The target is a ubiquitin-like domain-containing protein from Nepetoideae, possibly a single domain of it: MASESPADATDDRIRVMMESPTADYYIVLKETSKVEVLMESVRKRWGPEYFTLHHGSQLMESHKKLTAYNVRDGSVIKVSYFAEFP

The starting binder is a nanobody, numbered sequentially along its chain: EVQLVESGGGLVRAGGSLRLSCAASLRTFIVILNAMGWFRQDPGKEREFVAAIKLFSGSTSYPDSVKGRFTISKDNARNAVYLQMNNLKPEDTAVYYCAVDTNGGDGGYNFDYWGQGTQVTVSS

Structure prediction before any mutation:
Amino acid sequence: MASESPADATDDRIRVMMESPTADYYIVLKETSKVEVLMESVRKRWGPEYFTLHHGSQLMESHKKLTAYNVRDGSVIKVSYFAEFP
Amino acid sequence: EVQLVESGGGLVRAGGSLRLSCAASLRTFIVILNAMGWFRQDPGKEREFVAAIKLFSGSTSYPDSVKGRFTISKDNARNAVYLQMNNLKPEDTAVYYCAVDTNGGDGGYNFDYWGQGTQVTVSS
Repeated sequence: MASESPADATDDRIRVMMESPTADYYIVLKETSKVEVLMESVRKRWGPEYFTLHHGSQLMESHKKLTAYNVRDGSVIKVSYFAEFP
Repeated sequence: EVQLVESGGGLVRAGGSLRLSCAASLRTFIVILNAMGWFRQDPGKEREFVAAIKLFSGSTSYPDSVKGRFTISKDNARNAVYLQMNNLKPEDTAVYYCAVDTNGGDGGYNFDYWGQGTQVTVSS
């Protein structure tokens, strides 16, 4: 589905800023996406290392949608390398 | 996965100003964006780095040849970057190319998608 044009309909994608201690980037996706999509983008950069994602104080679970954590356009998601961090 | 379109080039007298624009069309559902930048090339010469900006932090980079005269800026909502070129000189005459880095490098740039270019001509 990589060839499908997002411009065919009103673009409802959001920009989510991924922030780690060493690097940052944007990811552009639909707000109805699952947290797993963000986790896959982190694994692509850092491989199979164990990490957690937070939006504010909320620890994010891979099977839930971004909307469950009130993620909006411009939200910053913090990547932490250690699962026992909290 | 990204298509870039430059605009804003033209003919200007030495000492004048131009503002270039580059809009990115995100061709896939999921896109990673690290940085965008500008390069330029005269016919028969090598391509030269002009400016870059990290899209999250806003950190900018310039070579000495344009520092203080050129300013890159971003509009993340529009997936766009701009190059404000002031105090233009005949040696700034070139085709200017927009580029994007979708690889997410840790400390540098790895530009992998390029626009078609826009001509800037600075007359004496």

The target's site centres on strand residues Asp24 to Leu29, flanked by Arg15 and Met17, loop residue Arg13, and a helical face bearing Val37 and Arg45. The binder lays CDR1 along the strand, with CDR2 near the target's Asp24 and CDR3 at its Arg45. All structures and binding effects described here are computed, not measured in a laboratory.

The first candidate, Leu55Tyr, is predicted to bind more weakly than the starting design. Leu55 in CDR2 rests against the target's Tyr26, and with tyrosine in its place no reliable complex emerges. A longer, rigid ring may fit this spot less well than a compact aliphatic group.

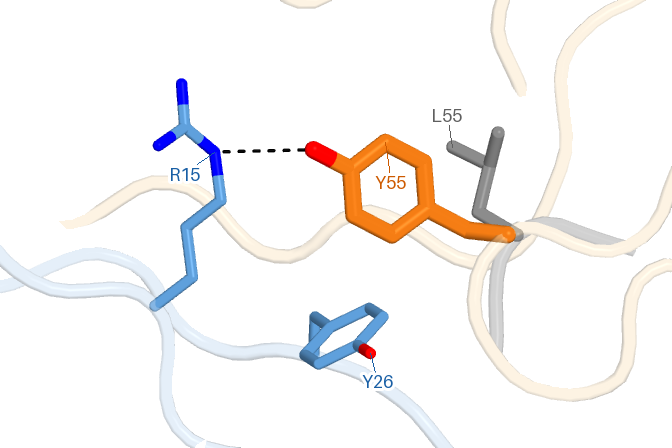
Leu55Tyr near the target's Arg15 and Tyr26, with the old side chain gray, the new one orange and target residues blue. Throughout, dashed lines are the polar contacts of just the one model drawn; some don't hold up in repeat predictions, and the text doesn't count them.

Consider Gly105Asn, which is expected to hurt binding. This CDR3 glycine only grazes the target's Arg45, yet the variant has no convincing placement. So faint a contact explains little, and the loop may need glycine's backbone freedom.

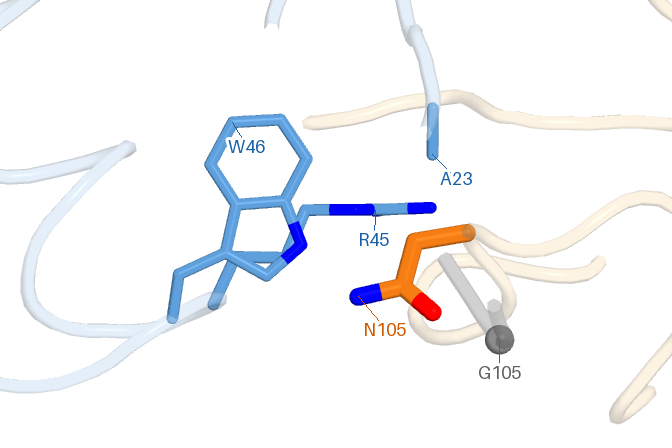
Gly105Asn near the target's Ala23, Arg45 and Trp46.

The computed outcome of Phe29Pro with Leu33Pro is a less stable complex. In CDR1, Phe29 lies against the target's Glu4, while Leu33 pairs backbone to backbone with its Tyr26. The variant's binding mode is uncertain. Proline lacks the amide hydrogen used in strand pairing, although neither mutation can be blamed individually.

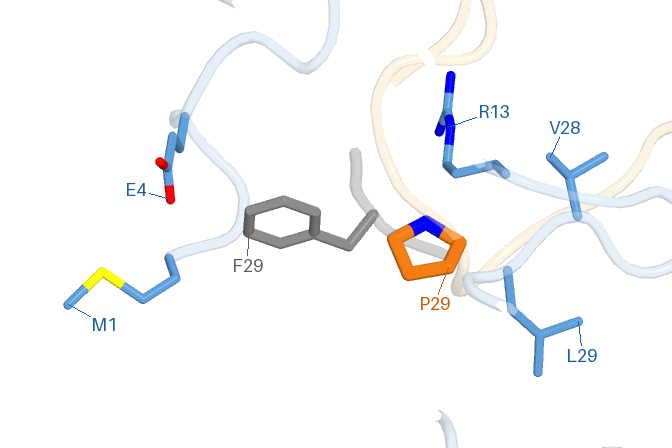
Phe29Pro laid onto the earlier design's pose, near the target's Glu4, Arg13 and Val28.

Under Ile30Gln, predicted affinity falls. Ile30 in CDR1 nestles against the target's Ile27 and Val37, and glutamine yields no dependable pose. A polar amide is probably a poor partner for these hydrophobic side chains.

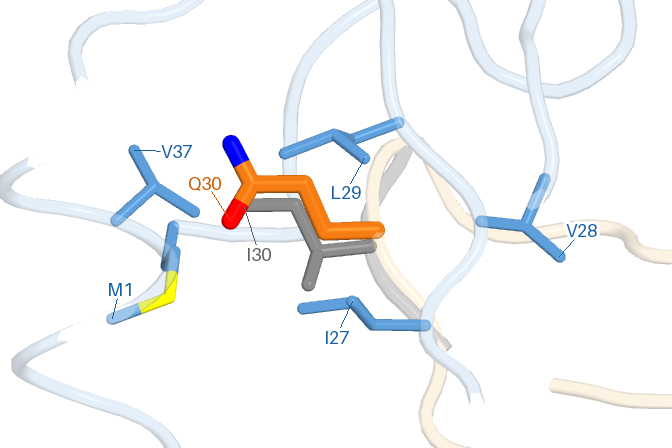
Ile30Gln near the target's Ile27 and Val37.

The model suggests that Phe29Glu raises affinity. The ring's contact with the target's Glu4 gives way to a hydrogen bond from the binder's backbone to the target's Arg13. An acidic group plausibly suits the neighbourhood of the target's Arg13 and Lys30, though no salt bridge appears. This candidate becomes the working design.

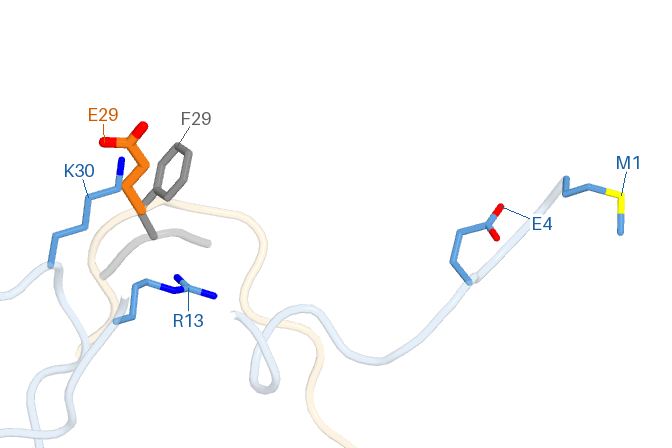
Phe29Glu near the target's Glu4, Arg13 and Lys30.

All told, the Glu29Asp variant is predicted to bind about as well as the working design. The shorter acid keeps the backbone hydrogen bond to the target's Arg13, so reach seems to matter little here. Glu29 stays.

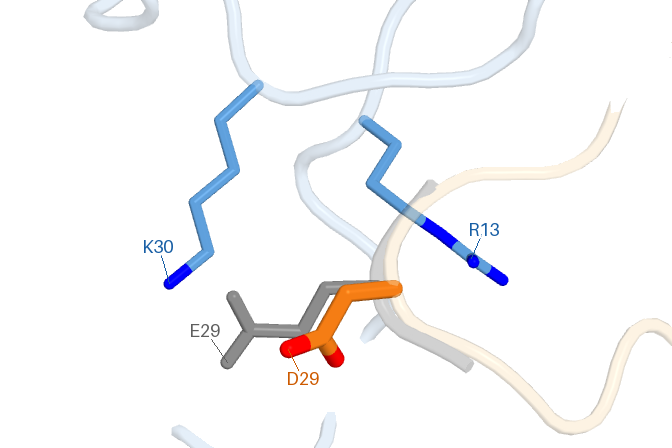
Glu29Asp near the target's Arg13 and Lys30.

Next comes Val31Leu, which is predicted to hurt binding severely. Val31 in CDR1 forms a main-chain hydrogen bond with the backbone of the target's Val28, and leucine leaves no credible complex. Valine branches at its beta carbon, which favors an extended strand, and leucine may supply too little of that bias.

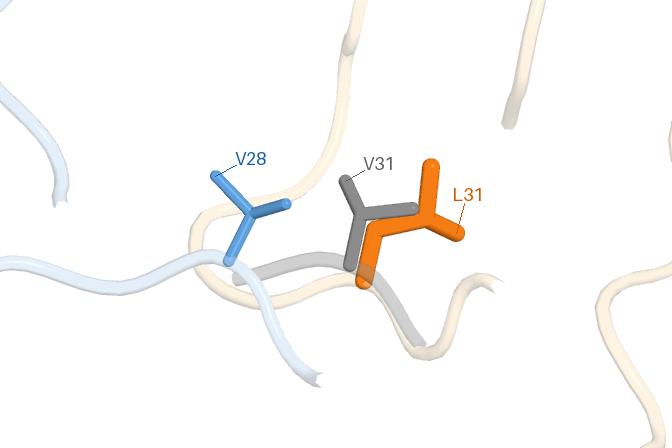
Val31Leu beside the target's Val28.

For Val31Met, the modelled outcome is a greatly destabilized complex. A pose that preserves the pairing with the target's Val28 again cannot be established. Methionine is hydrophobic but long and unbranched, which suggests that oiliness alone is not enough.

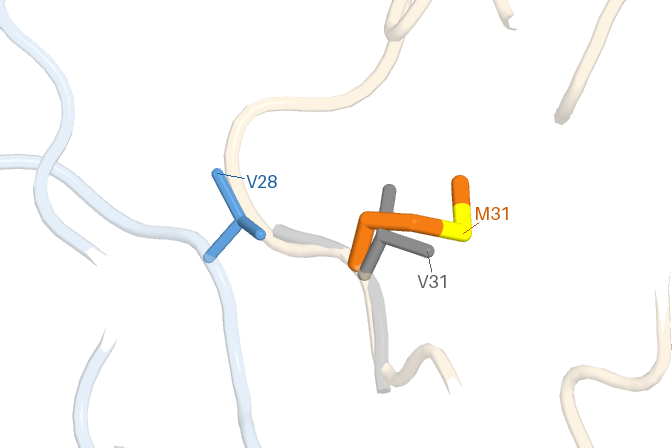
Val31Met beside the target's Val28.

With Val31Ile, expected affinity moves downward. Isoleucine retains the backbone bond to the target's Val28 and adds packing against it. Beta branching may be what preserves the pose, but the extra contact brings no benefit, perhaps because the larger group crowds the pairing. Valine remains.

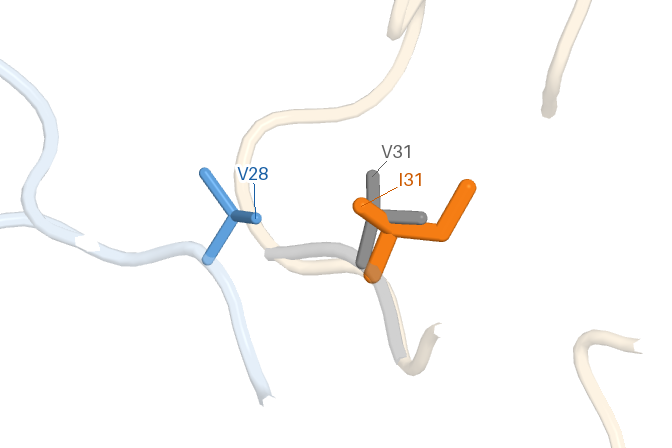
Val31Ile beside the target's Val28.

The model indicates that Phe56Arg leaves affinity higher than before. Phe56 in CDR2 lies on the target's Met17 and Asp24. Arginine keeps both contacts, reaches the target's Tyr25, hydrogen-bonds to its Met18 backbone and forms a salt bridge with its Asp24. The likely advantage is a side chain that can pack along its stem while answering a negative charge at its tip.

The binder's Lys54 and Ser57 also engage the target's Asp24, by packing and hydrogen bonding respectively. In exchange, the binder's Ile30 and Ile32 lose touch with the target's Ile27, and framework residue Asn76 gives up its hydrogen bond to the target's Tyr26. Arg56 joins Glu29 in the working design.

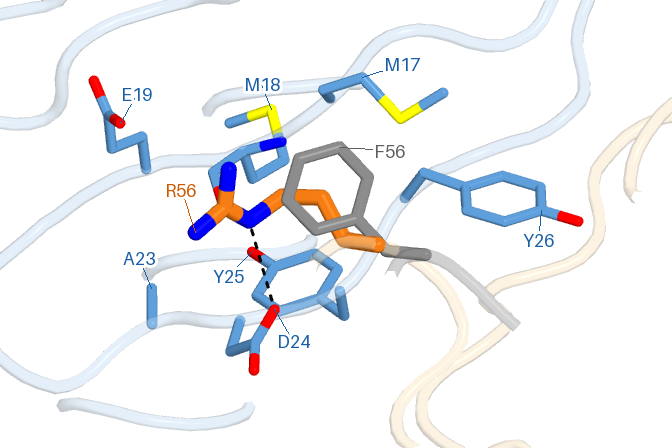
Phe56Arg near the target's Met17, Met18, Asp24 and Tyr25.

Taken together, Val31Ile and Asn103Phe give a variant predicted to bind more weakly. Ile31 again adds packing on the target's Val28. In CDR3, Asn103 only brushes the target's Lys44 and Arg45, whereas phenylalanine settles against that lysine. The added contacts do not explain the decline, and since Val31Ile was unfavorable alone, the ring's own effect is unclear.

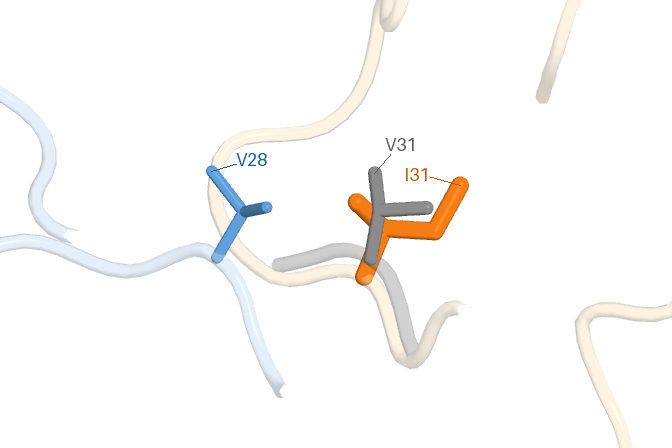
Val31Ile, one of the two mutations, beside the target's Val28.

Turn to Gly104Trp, which is computed to harm binding greatly. The backbone of Gly104 in CDR3 hydrogen-bonds to the target's Arg45, and the variant finds no trustworthy pose. A bulky indole may hinder the loop's close approach to the helix.

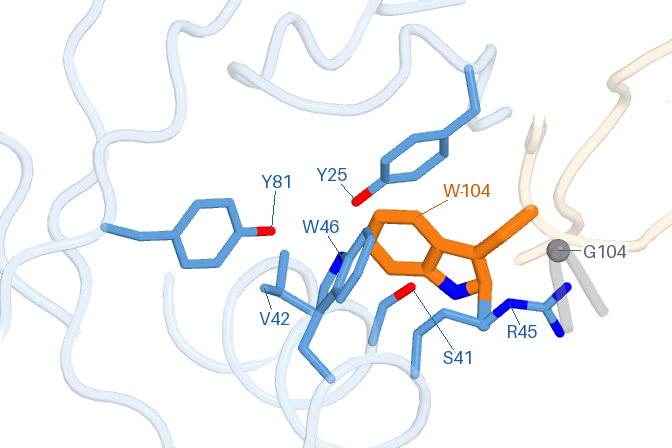
Gly104Trp near the target's Tyr25, Arg45 and Trp46.

The predicted result of Leu26Asn with Arg56Pro is a far less stable complex. Leu26 in CDR1 leans on the target's Val28 and bonds through its backbone to the target's Arg13, while Arg56 holds the network around the target's Asp24. The variant cannot be placed with confidence. Losing a hydrophobic contact, losing the salt bridge and stiffening CDR2 could each contribute.

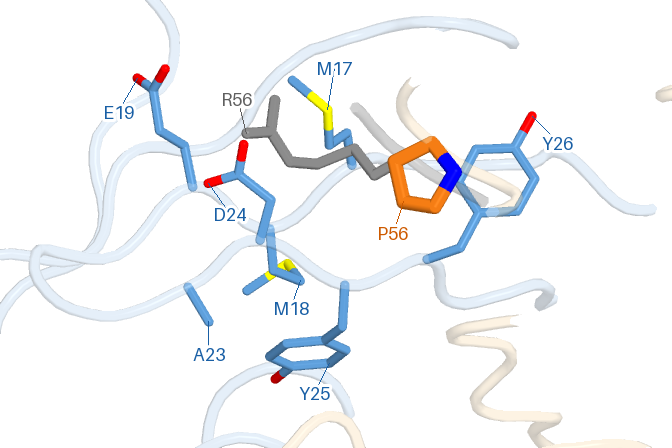
Arg56Pro, one of the two mutations, near the target's Met17, Met18 and Asp24.

Under Asn34Ser with Asn103Ala, modelled affinity moves upward. Asn34 in CDR1 scarcely meets the target's Asp24 and Tyr25, whereas serine hydrogen-bonds to the backbone of that aspartate. Ala103 keeps only a glancing contact with the target's Arg45. Elsewhere, the binder's Ile32 gains packing on the target's Ile27 and Arg45, and the Thr102 backbone in CDR3 bonds to the same arginine, while the binder's Leu26 loses its bond to the target's Arg13. Smaller side chains may let the loops sit closer, but the credit cannot be divided. Both mutations enter the working design.

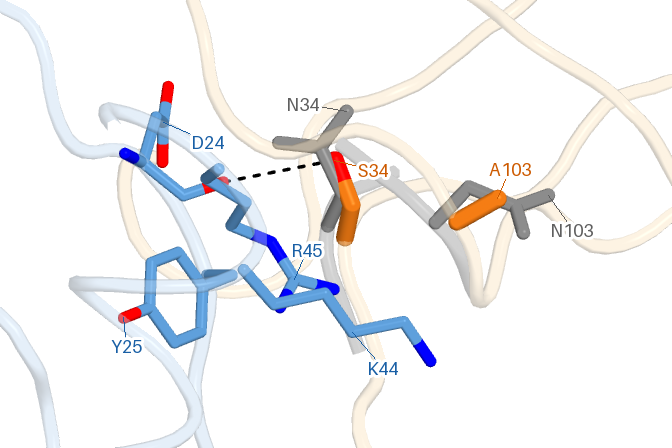
Asn34Ser and Asn103Ala near the target's Asp24, Tyr25, Lys44 and Arg45.

The model suggests that Thr102Ala lowers affinity. This CDR3 position loses its backbone bond to the target's Arg45 and makes no lasting contact. The binder's Ala103 picks up such a bond, but its Gly105 loses a main-chain pairing with the target's Asp24. Threonine thus seems to act by shaping the loop, and it is retained.

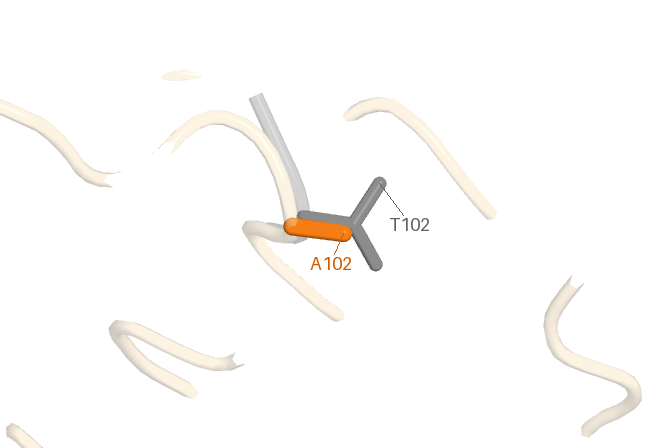
Thr102Ala, with no target residue close enough to be drawn.

Overall, the variant combining Val31Ile and Gly104Trp is expected to bind more weakly. Ile31 keeps its pairing and adds packing on the target's Val28. Trp104 merely skims the target's Arg45 where glycine made a hydrogen bond, and the binder's Asp106 comes away from the target's Trp46. A pose survives this time, but tryptophan again appears to disturb CDR3, and either mutation may contribute to the loss.

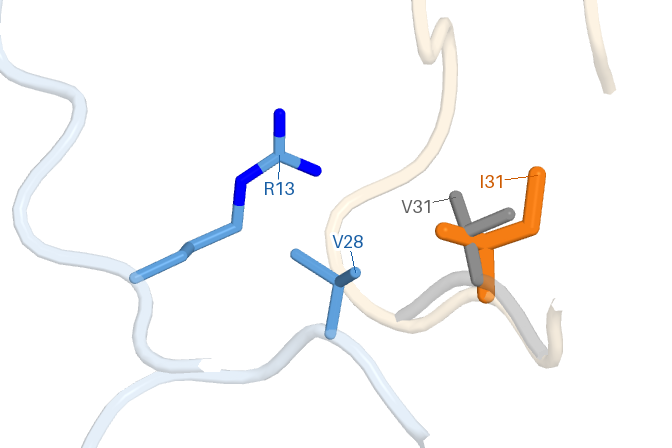
Val31Ile, one of the two mutations, near the target's Arg13 and Val28.

Now take Thr28Ser, which is predicted to leave binding about the same. This CDR1 residue bonds to the target's Arg13 through its backbone, which serine does equally well. The binder's Leu26 regains its bond to that arginine, while its Asp106 loses contact with the target's Trp46. The methyl group seems dispensable, but with no gain, Thr28 stays.

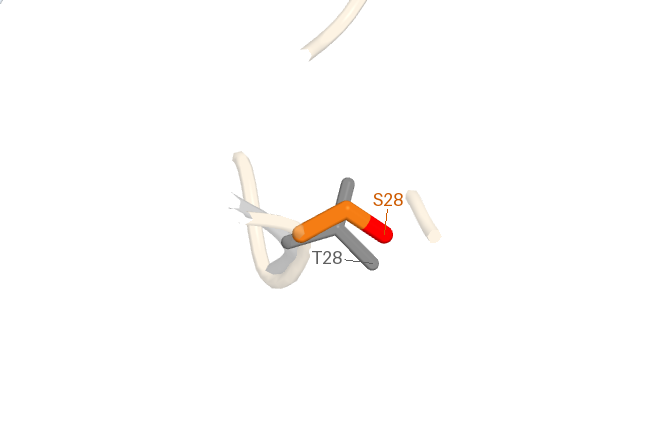
Thr28Ser, with no target residue close enough to be drawn.

The best design carries Phe29Glu, Asn34Ser, Phe56Arg and Asn103Ala. It is predicted to bind far better than the start, with a confidently modelled interface: EVQLVESGGGLVRAGGSLRLSCAASLRTEIVILSAMGWFRQDPGKEREFVAAIKLRSGSTSYPDSVKGRFTISKDNARNAVYLQMNNLKPEDTAVYYCAVDTAGGDGGYNFDYWGQGTQVTVSS

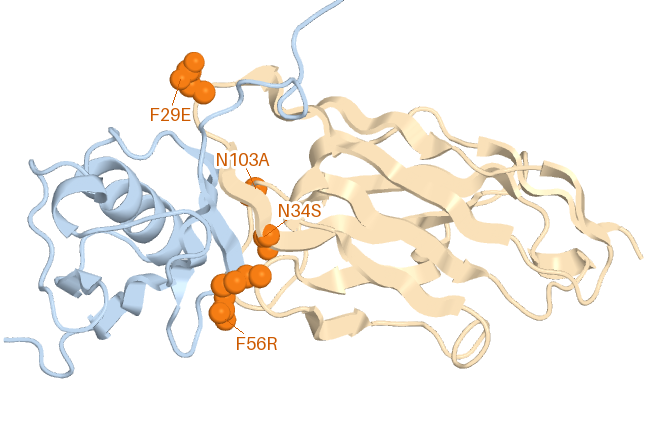
The final complex, with the target pale blue, the binder pale orange and side chains that differ from the start as orange spheres.

Against this target, the predictions favor a CDR1 that pairs with the exposed strand, through the binder's Val31 and Leu33 opposite the target's Val28 and Tyr26. Valine is the preferred residue at 31, with hydrophobic support from the binder's Ile30, Ile32 and Leu55. Near the target's Arg13, either acid serves at binder position 29, and threonine or serine at 28.

Around the target's Asp24, the predictions favor arginine at binder position 56, assisted by Lys54 and Ser57, and they favor Ser34 at least in company with Ala103. Facing the target's Arg45, CDR3 fares best with Thr102, Gly104 and Gly105, working through its backbone. The changes to avoid are larger side chains at binder positions 31, 55, 104 and 105, a polar residue at 30, and probably proline in the contacting parts of CDR1 and CDR2.